The target is the plasmid pRiA4b Orf3-like domain-containing protein from Acidobacteria bacterium RBG_16_64_8.

Target sequence: MMSLYELRVRVKDIEPPVWRELRLRGDTTLDKLHEVMQVAMGWTDSHLYLFHAGGEKYGEPDPEWEKVRDSARTTLEDIVRETGRSFVYEYDLGDSWMHEVTVSGPVEAAGRREAAGDERPRCTGGARACPPEDCGGPYRYQVLLKAISDSRHEEHDELLAWIGDDFDPEAFDARSVDAALEQMR

Starting minibinder sequence: SEERRRLRRSFKLFLYKLGEAAKEGTPEEYLEDLEYFSEKSEKLRELIEEVRGGEFPLRRLGKFSPEERLIRFRALERRLVEAFREEF

The predicted pose of the binder on its target:
Amino acid sequence: MMSLYELRVRVKDIEPPVWRELRLRGDTTLDKLHEVMQVAMGWTDSHLYLFHAGGEKYGEPDPEWEKVRDSARTTLEDIVRETGRSFVYEYDLGDSWMHEVTVSGPVEAAGRREAAGDERPRCTGGARACPPEDCGGPYRYQVLLKAISDSRHEEHDELLAWIGDDFDPEAFDARSVDAALEQMR
Amino acid sequence: SEERRRLRRSFKLFLYKLGEAAKEGTPEEYLEDLEYFSEKSEKLRELIEEVRGGEFPLRRLGKFSPEERLIRFRALERRLVEAFREEF
Repeated sequence: MMSLYELRVRVKDIEPPVWRELRLRGDTTLDKLHEVMQVAMGWTDSHLYLFHAGGEKYGEPDPEWEKVRDSARTTLEDIVRETGRSFVYEYDLGDSWMHEVTVSGPVEAAGRREAAGDERPRCTGGARACPPEDCGGPYRYQVLLKAISDSRHEEHDELLAWIGDDFDPEAFDARSVDAALEQMR
Repeated sequence: SEERRRLRRSFKLFLYKLGEAAKEGTPEEYLEDLEYFSEKSEKLRELIEEVRGGEFPLRRLGKFSPEERLIRFRALERRLVEAFREEF
């Protein structure tokens, strides 16, 4: 019987919060979880990542980084069992997009016939648009948000032109994210 | 393919190392690695020719404050990522 877990993912250091709720199998490896995170946030998987749990780091192996455990050999259930139900996902080691991840479950409904169709990763909730890649990290993103919301800001016109007139920091559609997760396989 | 995944990972690692060197004001230490990736993408080759010609101030980043280095590096980083992704 395969267990499902629920994750609450919140981007650190930005207000109001950007967050997602996900449901996925406990045997999901951390490298696959990274792929799910990228789709759920709307990022492009163009940078390195790490998971930080229990004082350990998990990511892609590198001969020069001996203290990084292989994310492809560690599952969500392994983290829950060995370190607890709270860990950090870091995307882009230069910009340091830190995410607080909180785990709930397992959800016992996973054993039903109808639950067999729910074995794929799902997005069940969230709020707000992904901060744009290239914006310089969470503190620079806060600057960007203030600038585009205040027509008197000295960078208003420049930053609005850069990010686009149709960028809406409040935009989020769980069905669209869930559909994107279905297509990633 | 497995080759594409390995190349993408190598590029991500290179970007990270270049970014750290740029913050320290010494990004020219990684120009040989950038040339390696230029053999993989015509757009990267074009961008590297701009960098070698001084169009991006990589060779002069040491003149700038850490905050100014970061801004300039991110402009270059965006172009590098876009060029690489369009090819791989």

All structures and rankings here come from computation, and none reflects a measured affinity.

## Trial 1: K12V/Y16F

Both mutations fell in the binder's first helix. Lys12 had formed a salt bridge and a backbone hydrogen bond with target Asp45 while lying along Ser46, His47 and Leu48, and binder Tyr16 had rested on target Leu48 and Leu93. The variant ranked far worse than the starting design, and no reliable binding mode was predicted. Valine has neither the reach nor the charge of lysine, a plausible cause, although the loss of the tyrosine hydroxyl could also have mattered.

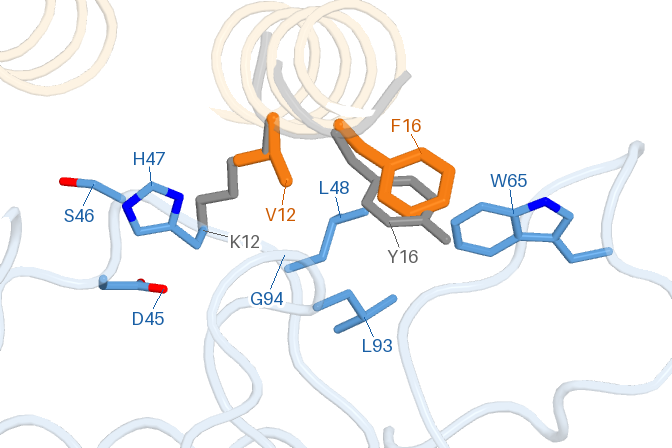
K12V/Y16F laid onto the parent's pose near target Asp45, Leu48 and Leu93, with old side chains gray, new ones orange and target residues blue. Only one of the repeated predictions is pictured each time, with dashes for its possible hydrogen bonds; the text goes by what most predictions agree on, which may be fewer bonds.

## Trial 2: R74A/R78L

In the binder's fourth helix, Arg74 had paired with target Asp95 and touched Gly136, while Arg78 had leaned on target Trp162. Replacing both ranked far lower, leaving the model unable to place the binder with confidence. Removing two positive charges opposite an acidic surface may have been responsible, but the mutations could not be judged separately.

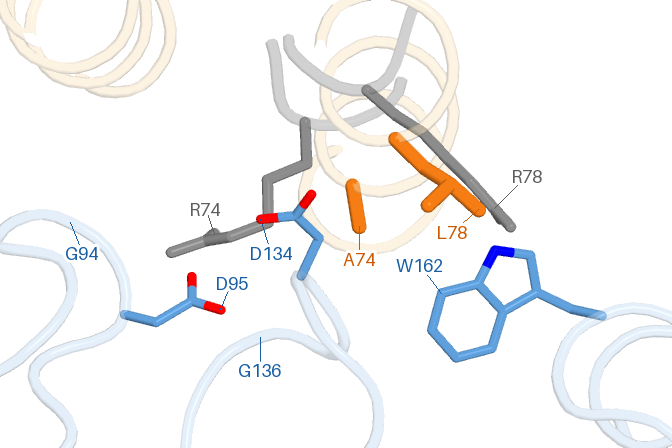
R74A/R78L beside target Asp95, Asp134, Gly136 and Trp162.

## Trial 3: K12M

This time binder Lys12, the partner of target Asp45, was changed alone. The design ranked worse. Methionine still touched target Ser46 and Leu48, but the bonds to Asp45 vanished and the binder shifted, taking its Glu77 off target His47 and its Arg85 off Thr44. Since methionine is about as long as lysine, the missing charged tip was the likely problem.

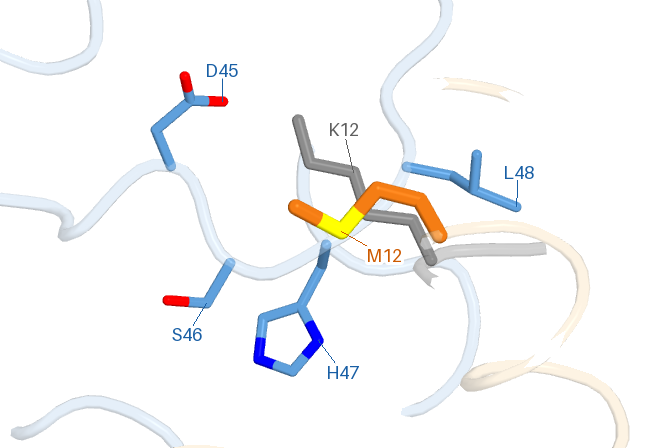
K12M against target Asp45, Ser46, His47 and Leu48.

## Trial 4: L47V/R74Y

Binder Leu47, in the third helix, had no lasting contact with the target, whereas Arg74 had a salt bridge to target Asp95 and lay against Gly136. The pair ranked higher and became the parent.

Val47 stayed out of the interface. Tyr74 gave up the salt bridge but kept the Gly136 contact, and binder Arg9 gained a salt bridge to target Asp62. A flat ring may sit well against a glycine's exposed backbone. Position 74 evidently did not require a charge, though neither mutation could be credited alone.

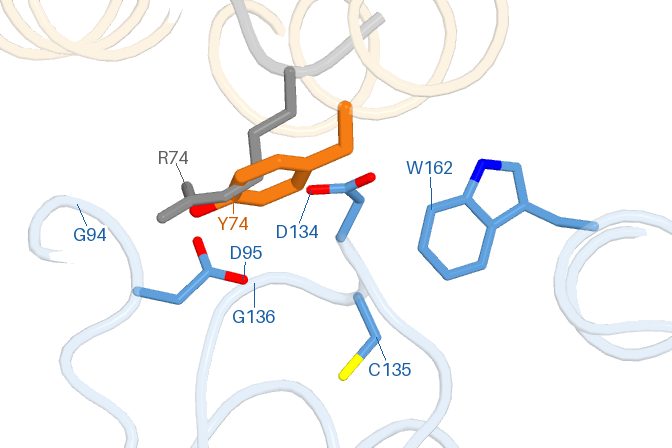
R74Y near target Asp95, Gly136 and Trp162.

## Trial 5: R8E

In the parent, Arg8 of the first helix held target Asp45 through a salt bridge and a backbone hydrogen bond. Reversing its charge ranked lower. Glu8 found no stable partner, and binder Lys12 lost its packing against Asp45. Repulsion between the carboxylates probably added to the cost of the lost bonds.

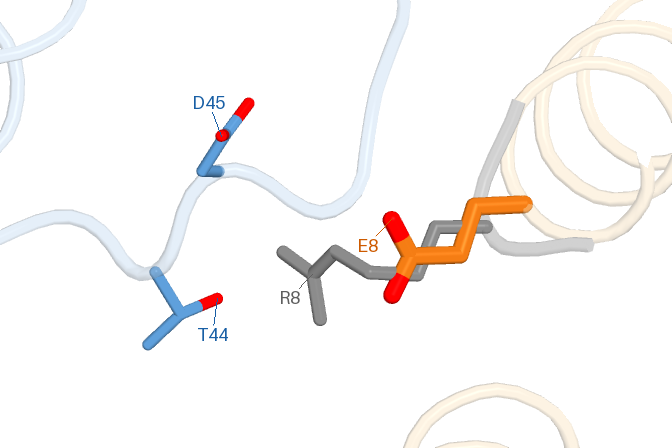
R8E next to target Thr44 and Asp45.

## Trial 6: R9H/E77K

Binder Arg9 had touched target Glu60, hydrogen-bonded to the Pro61 backbone and paired with Asp62. Glu77, in the fourth helix, had lain against target His47 and Asp134, with its negative charge close to both Asp92 and Asp134. This variant ranked better and was carried forward.

His9 stayed against Glu60 and hydrogen-bonded to Asp62. Lys77 kept the His47 contact and formed salt bridges with target Asp92, Asp95 and Asp134. Nearby, binder Tyr74 gained a hydrogen bond to the target's Gly136 backbone, although binder Lys23 lost one to Gly94. Turning repulsion into attraction at the aspartate cluster seemed the likeliest explanation, but the share due to His9 was unresolved.

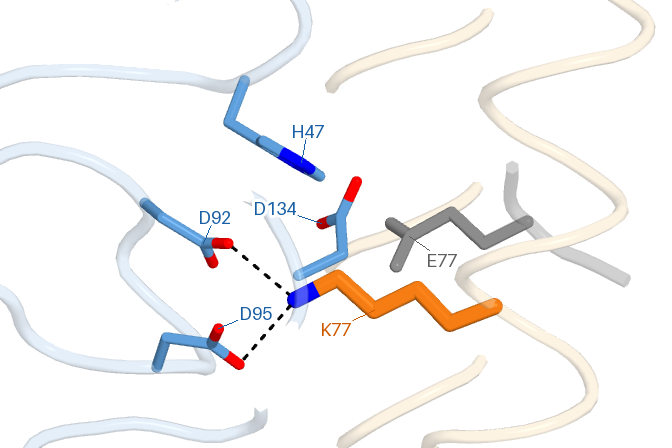
E77K among target His47, Asp92, Asp95 and Asp134.

## Trial 7: K17Q/R78D

Lys17, in the binder's first helix, had a salt bridge to target Glu64. Binder Arg78 had one to Glu158 and also contacted Asp134 and Trp162. Together the mutations ranked far worse. Gln17 only grazed Glu64, and Asp78 put a negative charge beside Asp134. The binder moved, and its Lys12 lost the hydrogen bond to the target's Asp45 backbone. Both lost attraction and new repulsion probably contributed.

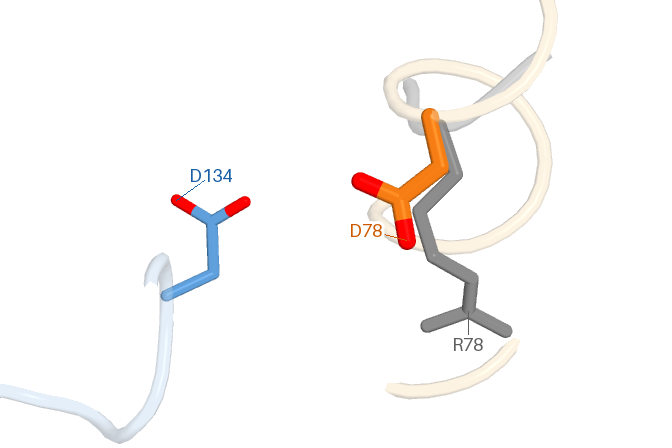
R78D near target Asp134, with the old binder laid onto the new pose.

## Trial 8: K12N/K17Q

Two binder lysines became neutral amides: Lys12, which had paired with target Asp45, and Lys17, which had paired with Glu64. The result ranked far lower than the parent. Asn12 hydrogen-bonded to target His47 and touched Leu48 but no longer held Asp45, and Gln17 made no persistent contact. Binder Arg8 also lost its salt bridge to Asp45. Polarity without charge appeared to be a poor substitute at one or both sites.

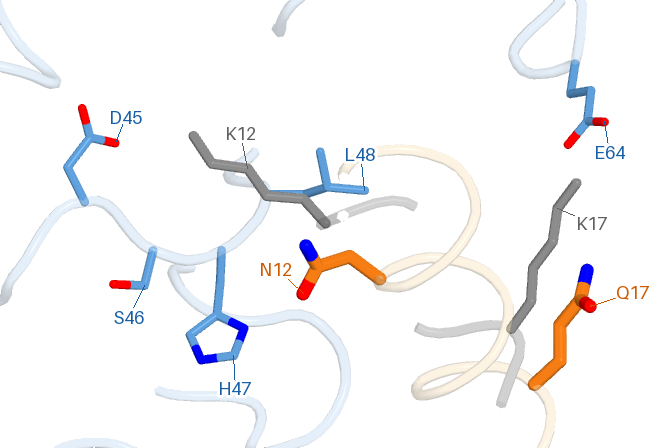
K12N/K17Q with target Asp45, His47, Leu48 and Glu64.

## Trial 9: R8D

Binder Arg8, salt-bridged to target Asp45, was replaced by the shorter of the acidic residues. The variant ranked worse. Asp8 did not settle on any target residue, and binder His9 came off target Glu60. Both acids had now fared alike here, suggesting that the charge mattered more than the acid's length.

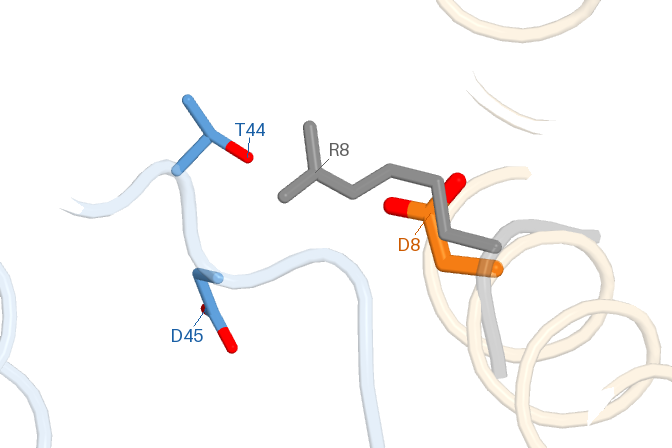
R8D next to target Thr44 and Asp45.

## Trial 10: K12R

Arginine replaced binder Lys12, which had bonded to both the side chain and backbone of target Asp45 and lain along Ser46 through Leu48. The ranking was essentially unchanged, and the parent was retained. Arg12 preserved the backbone hydrogen bond and the packing, although neither it nor binder Arg8 kept a salt bridge to Asp45. A long, positive hydrogen-bond donor therefore seemed to matter more than that particular ion pair.

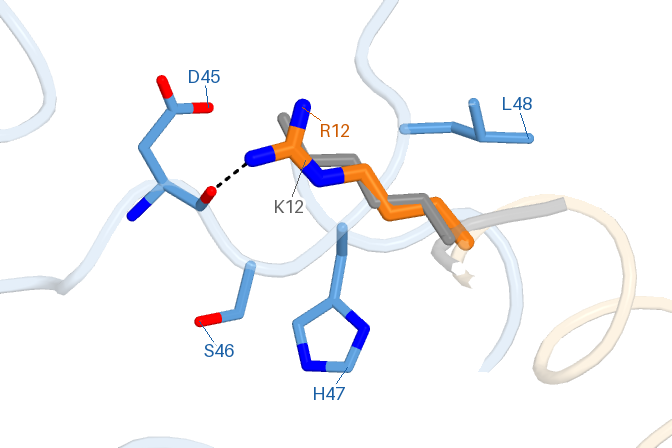
K12R along target Asp45, Ser46, His47 and Leu48.

## Trial 11: K77L

Binder Lys77 had touched target His47 and bridged Asp92, Asp95 and Asp134. With leucine in its place, the design ranked far lower. Leu77 contacted His47 and Asp134, but the salt bridges were gone. This single mutation isolated the value of Lys77, and suggested that a hydrocarbon side chain left the clustered aspartates without the countercharge they needed.

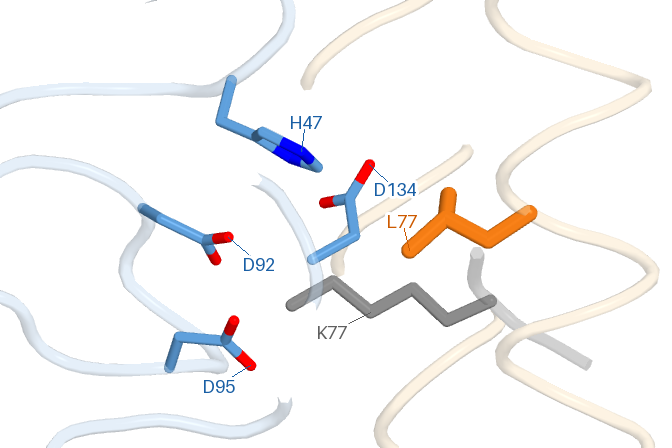
K77L facing target His47, Asp92, Asp95 and Asp134.

## Trial 12: L18F

Leu18, in the binder's first helix, had no consistent contact with the target. Phenylalanine there ranked higher, and the variant became the parent.

Phe18 did not engage the target either, but other contacts changed. Binder Tyr16 now touched target Gly94, Lys23 regained its hydrogen bond to the Gly94 backbone, and Tyr74 hydrogen-bonded to Asp95 instead of Gly136. The larger ring may have adjusted the packing of the binder's helices, though the contacts alone did not explain the gain.

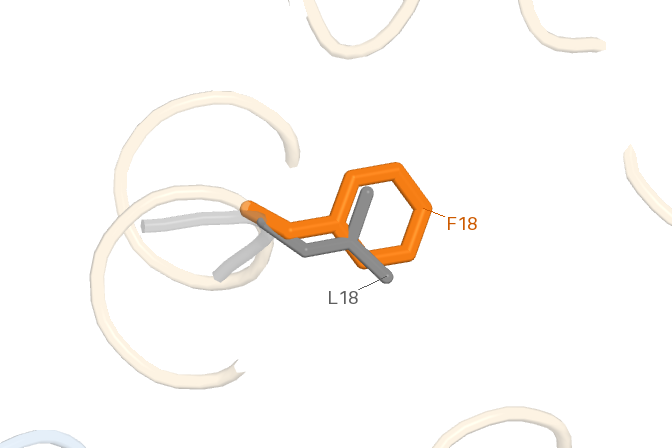
L18F, with no target residue close enough to be drawn.

## Trial 13: K77Y/V81N

Binder Lys77 had been paired with target Asp92, Asp95 and Asp134. One helical turn away, Val81 had only brushed target Ser46, His47 and Asp134. The double mutant ranked far worse. Tyr77 hydrogen-bonded to His47, and Asn81 to Ser46, His47 and Asp134, while binder Arg78 lost its hydrogen bond to the Asp134 backbone. The new neutral bonds apparently could not replace the lysine's salt bridges, although Asn81 may have carried its own cost.

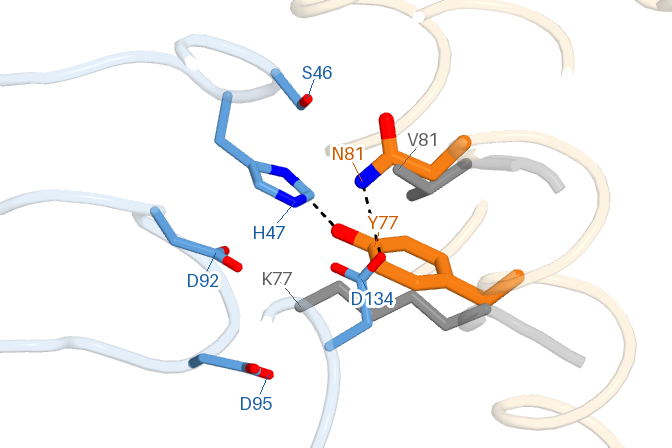
K77Y/V81N near target Ser46, His47, Asp92, Asp95 and Asp134.

## Trial 14: K12P/S38G

Binder Lys12 had held target Asp45 and the adjoining loop, while Ser38, in the second helix, had no regular target partner. This combination ranked far lower. Pro12 still touched target Ser46, His47 and Leu48 but made no bonds to Asp45, and Gly38 remained out of contact. Proline and glycine both tend to destabilize helices, which may have compounded the loss of the lysine.

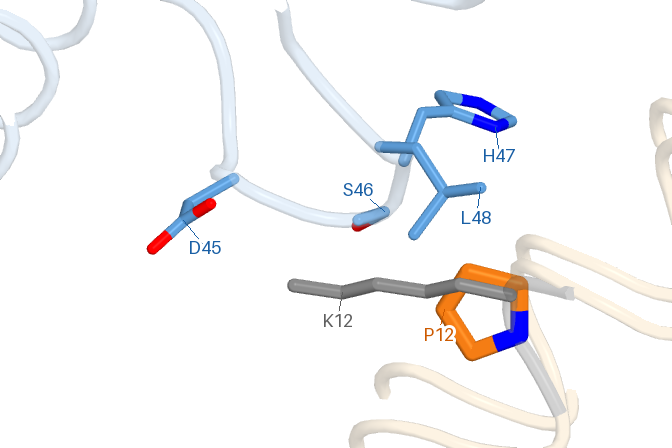
K12P against target Asp45, Ser46, His47 and Leu48.

## Trial 15: K77H/V81N

Histidine replaced binder Lys77 at the target's aspartate cluster, and asparagine again replaced the lightly contacting Val81. The design ranked far worse than the parent. Both new residues hydrogen-bonded to target Asp134, but the salt bridges disappeared and binder Tyr74 let go of Asp95. Histidine is mostly uncharged at neutral pH, so the result fitted a need for positive charge at position 77, with Asn81's effect still unseparated.

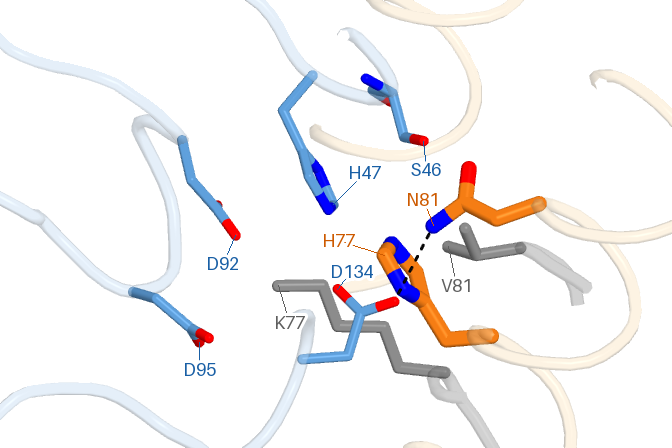
K77H/V81N near target His47, Asp92, Asp95 and Asp134.

## Trial 16: Y16V/I71L

Binder Tyr16 had covered target Leu48, Leu93 and Gly94, and Ile71, in the fourth helix, had rested against target Glu155. These mutations ranked lower. Val16 scarcely reached the leucines, and Leu71 only skimmed target Arg140 and Glu155. Binder Lys23 and Tyr74 lost their hydrogen bonds to Gly94 and Asp95. Valine was probably too small for this hydrophobic patch, though the altered branching at position 71 may also have counted.

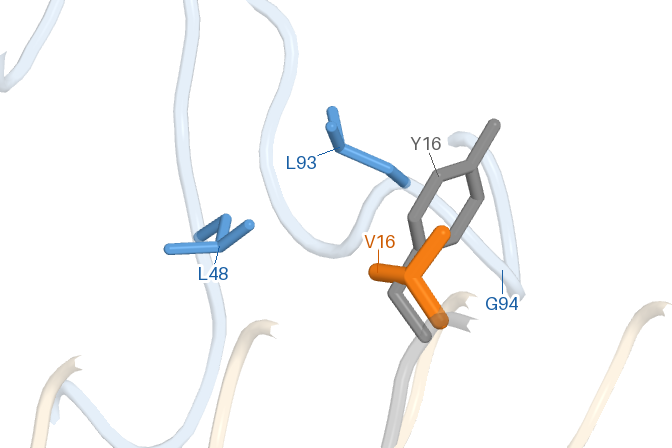
Y16V beside target Leu48, Leu93 and Gly94.

## Trial 17: L13E

Leu13, in the binder's first helix, had only marginal contact with target Leu48, Asp62 and Glu64. Glutamate at this position ranked far worse. Its carboxylate sat close to those of Asp62 and Glu64, and the binder shifted. Binder Arg5 gained salt bridges to target Glu60 and Asp70, but Lys12 and Lys23 lost their hydrogen bonds to the target backbone. Repulsion from a formerly minor position seemed enough to unsettle the interface.

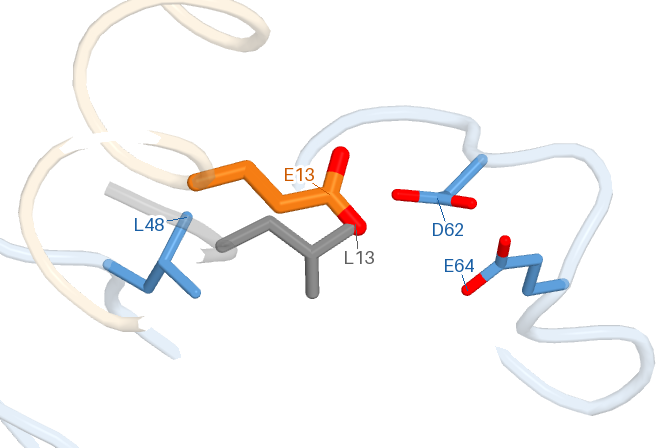
L13E near target Leu48, Asp62 and Glu64.

## Trial 18: E20K/A75G

Binder Glu20, in the first helix, had just reached target Gly94, and Ala75, in the fourth, had just reached Glu158. The variant ranked far lower. Neither new residue kept a target contact, and binder Tyr16 and Tyr74 came away from Gly94 and Asp95. Glycine may have loosened the helix beside Tyr74, but the contacts left the cause unclear. The added positive charge had found no partner.

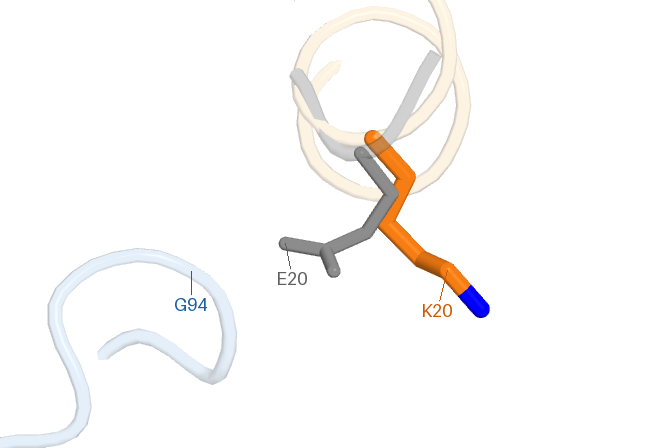
E20K beside target Gly94.

## The final design

The best design was the one from trial 12, carrying R9H/L18F/L47V/R74Y/E77K. It ranked far higher than the starting design, and its interface was predicted with confidence.

Final sequence: SEERRRLRHSFKLFLYKFGEAAKEGTPEEYLEDLEYFSEKSEKLREVIEEVRGGEFPLRRLGKFSPEERLIRFYALKRRLVEAFREEF

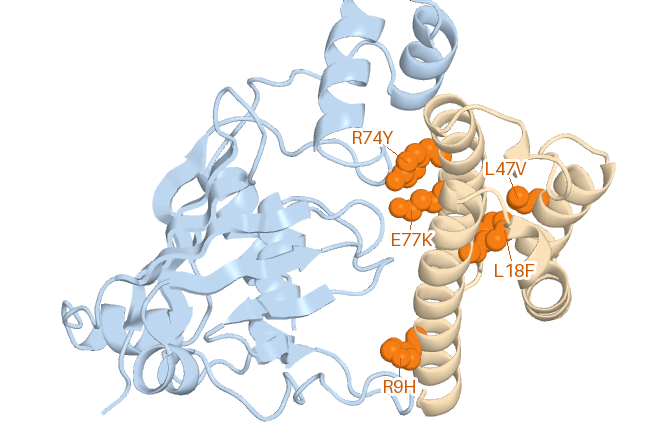
The whole final complex, with the target pale blue, the binder pale orange and side chains that differ from the start as orange spheres.

## What the predictions favor

The predictions favor a binder that presents positive charges to the target's acidic loops from its first and fourth helices. The clearest preferences are lysine at binder position 77, among target Asp92, Asp95 and Asp134, and lysine or arginine at 12, along Asp45 through Leu48. Arginine at 8 also suits Asp45. Binder Lys17, facing target Glu64, and Arg78, against Asp134 and Trp162, look worth keeping, although they were changed only in combinations.

With the same caveat, the models favor tyrosine at binder position 16 over target Leu48 and Leu93, tyrosine at 74 against Asp95 and Gly136, and a hydrogen-bonding residue such as histidine at 9 near Glu60 and Asp62. Phenylalanine at 18 helps without a direct contact.

The predictions disfavor acidic residues at binder positions 8 and 13, and probably at 77 and 78, as well as neutral replacements at 12 and 77. Proline or glycine within the helices appeared only in variants that ranked far lower. Positive charge seems most useful where it can reach a specific target carboxylate or backbone oxygen.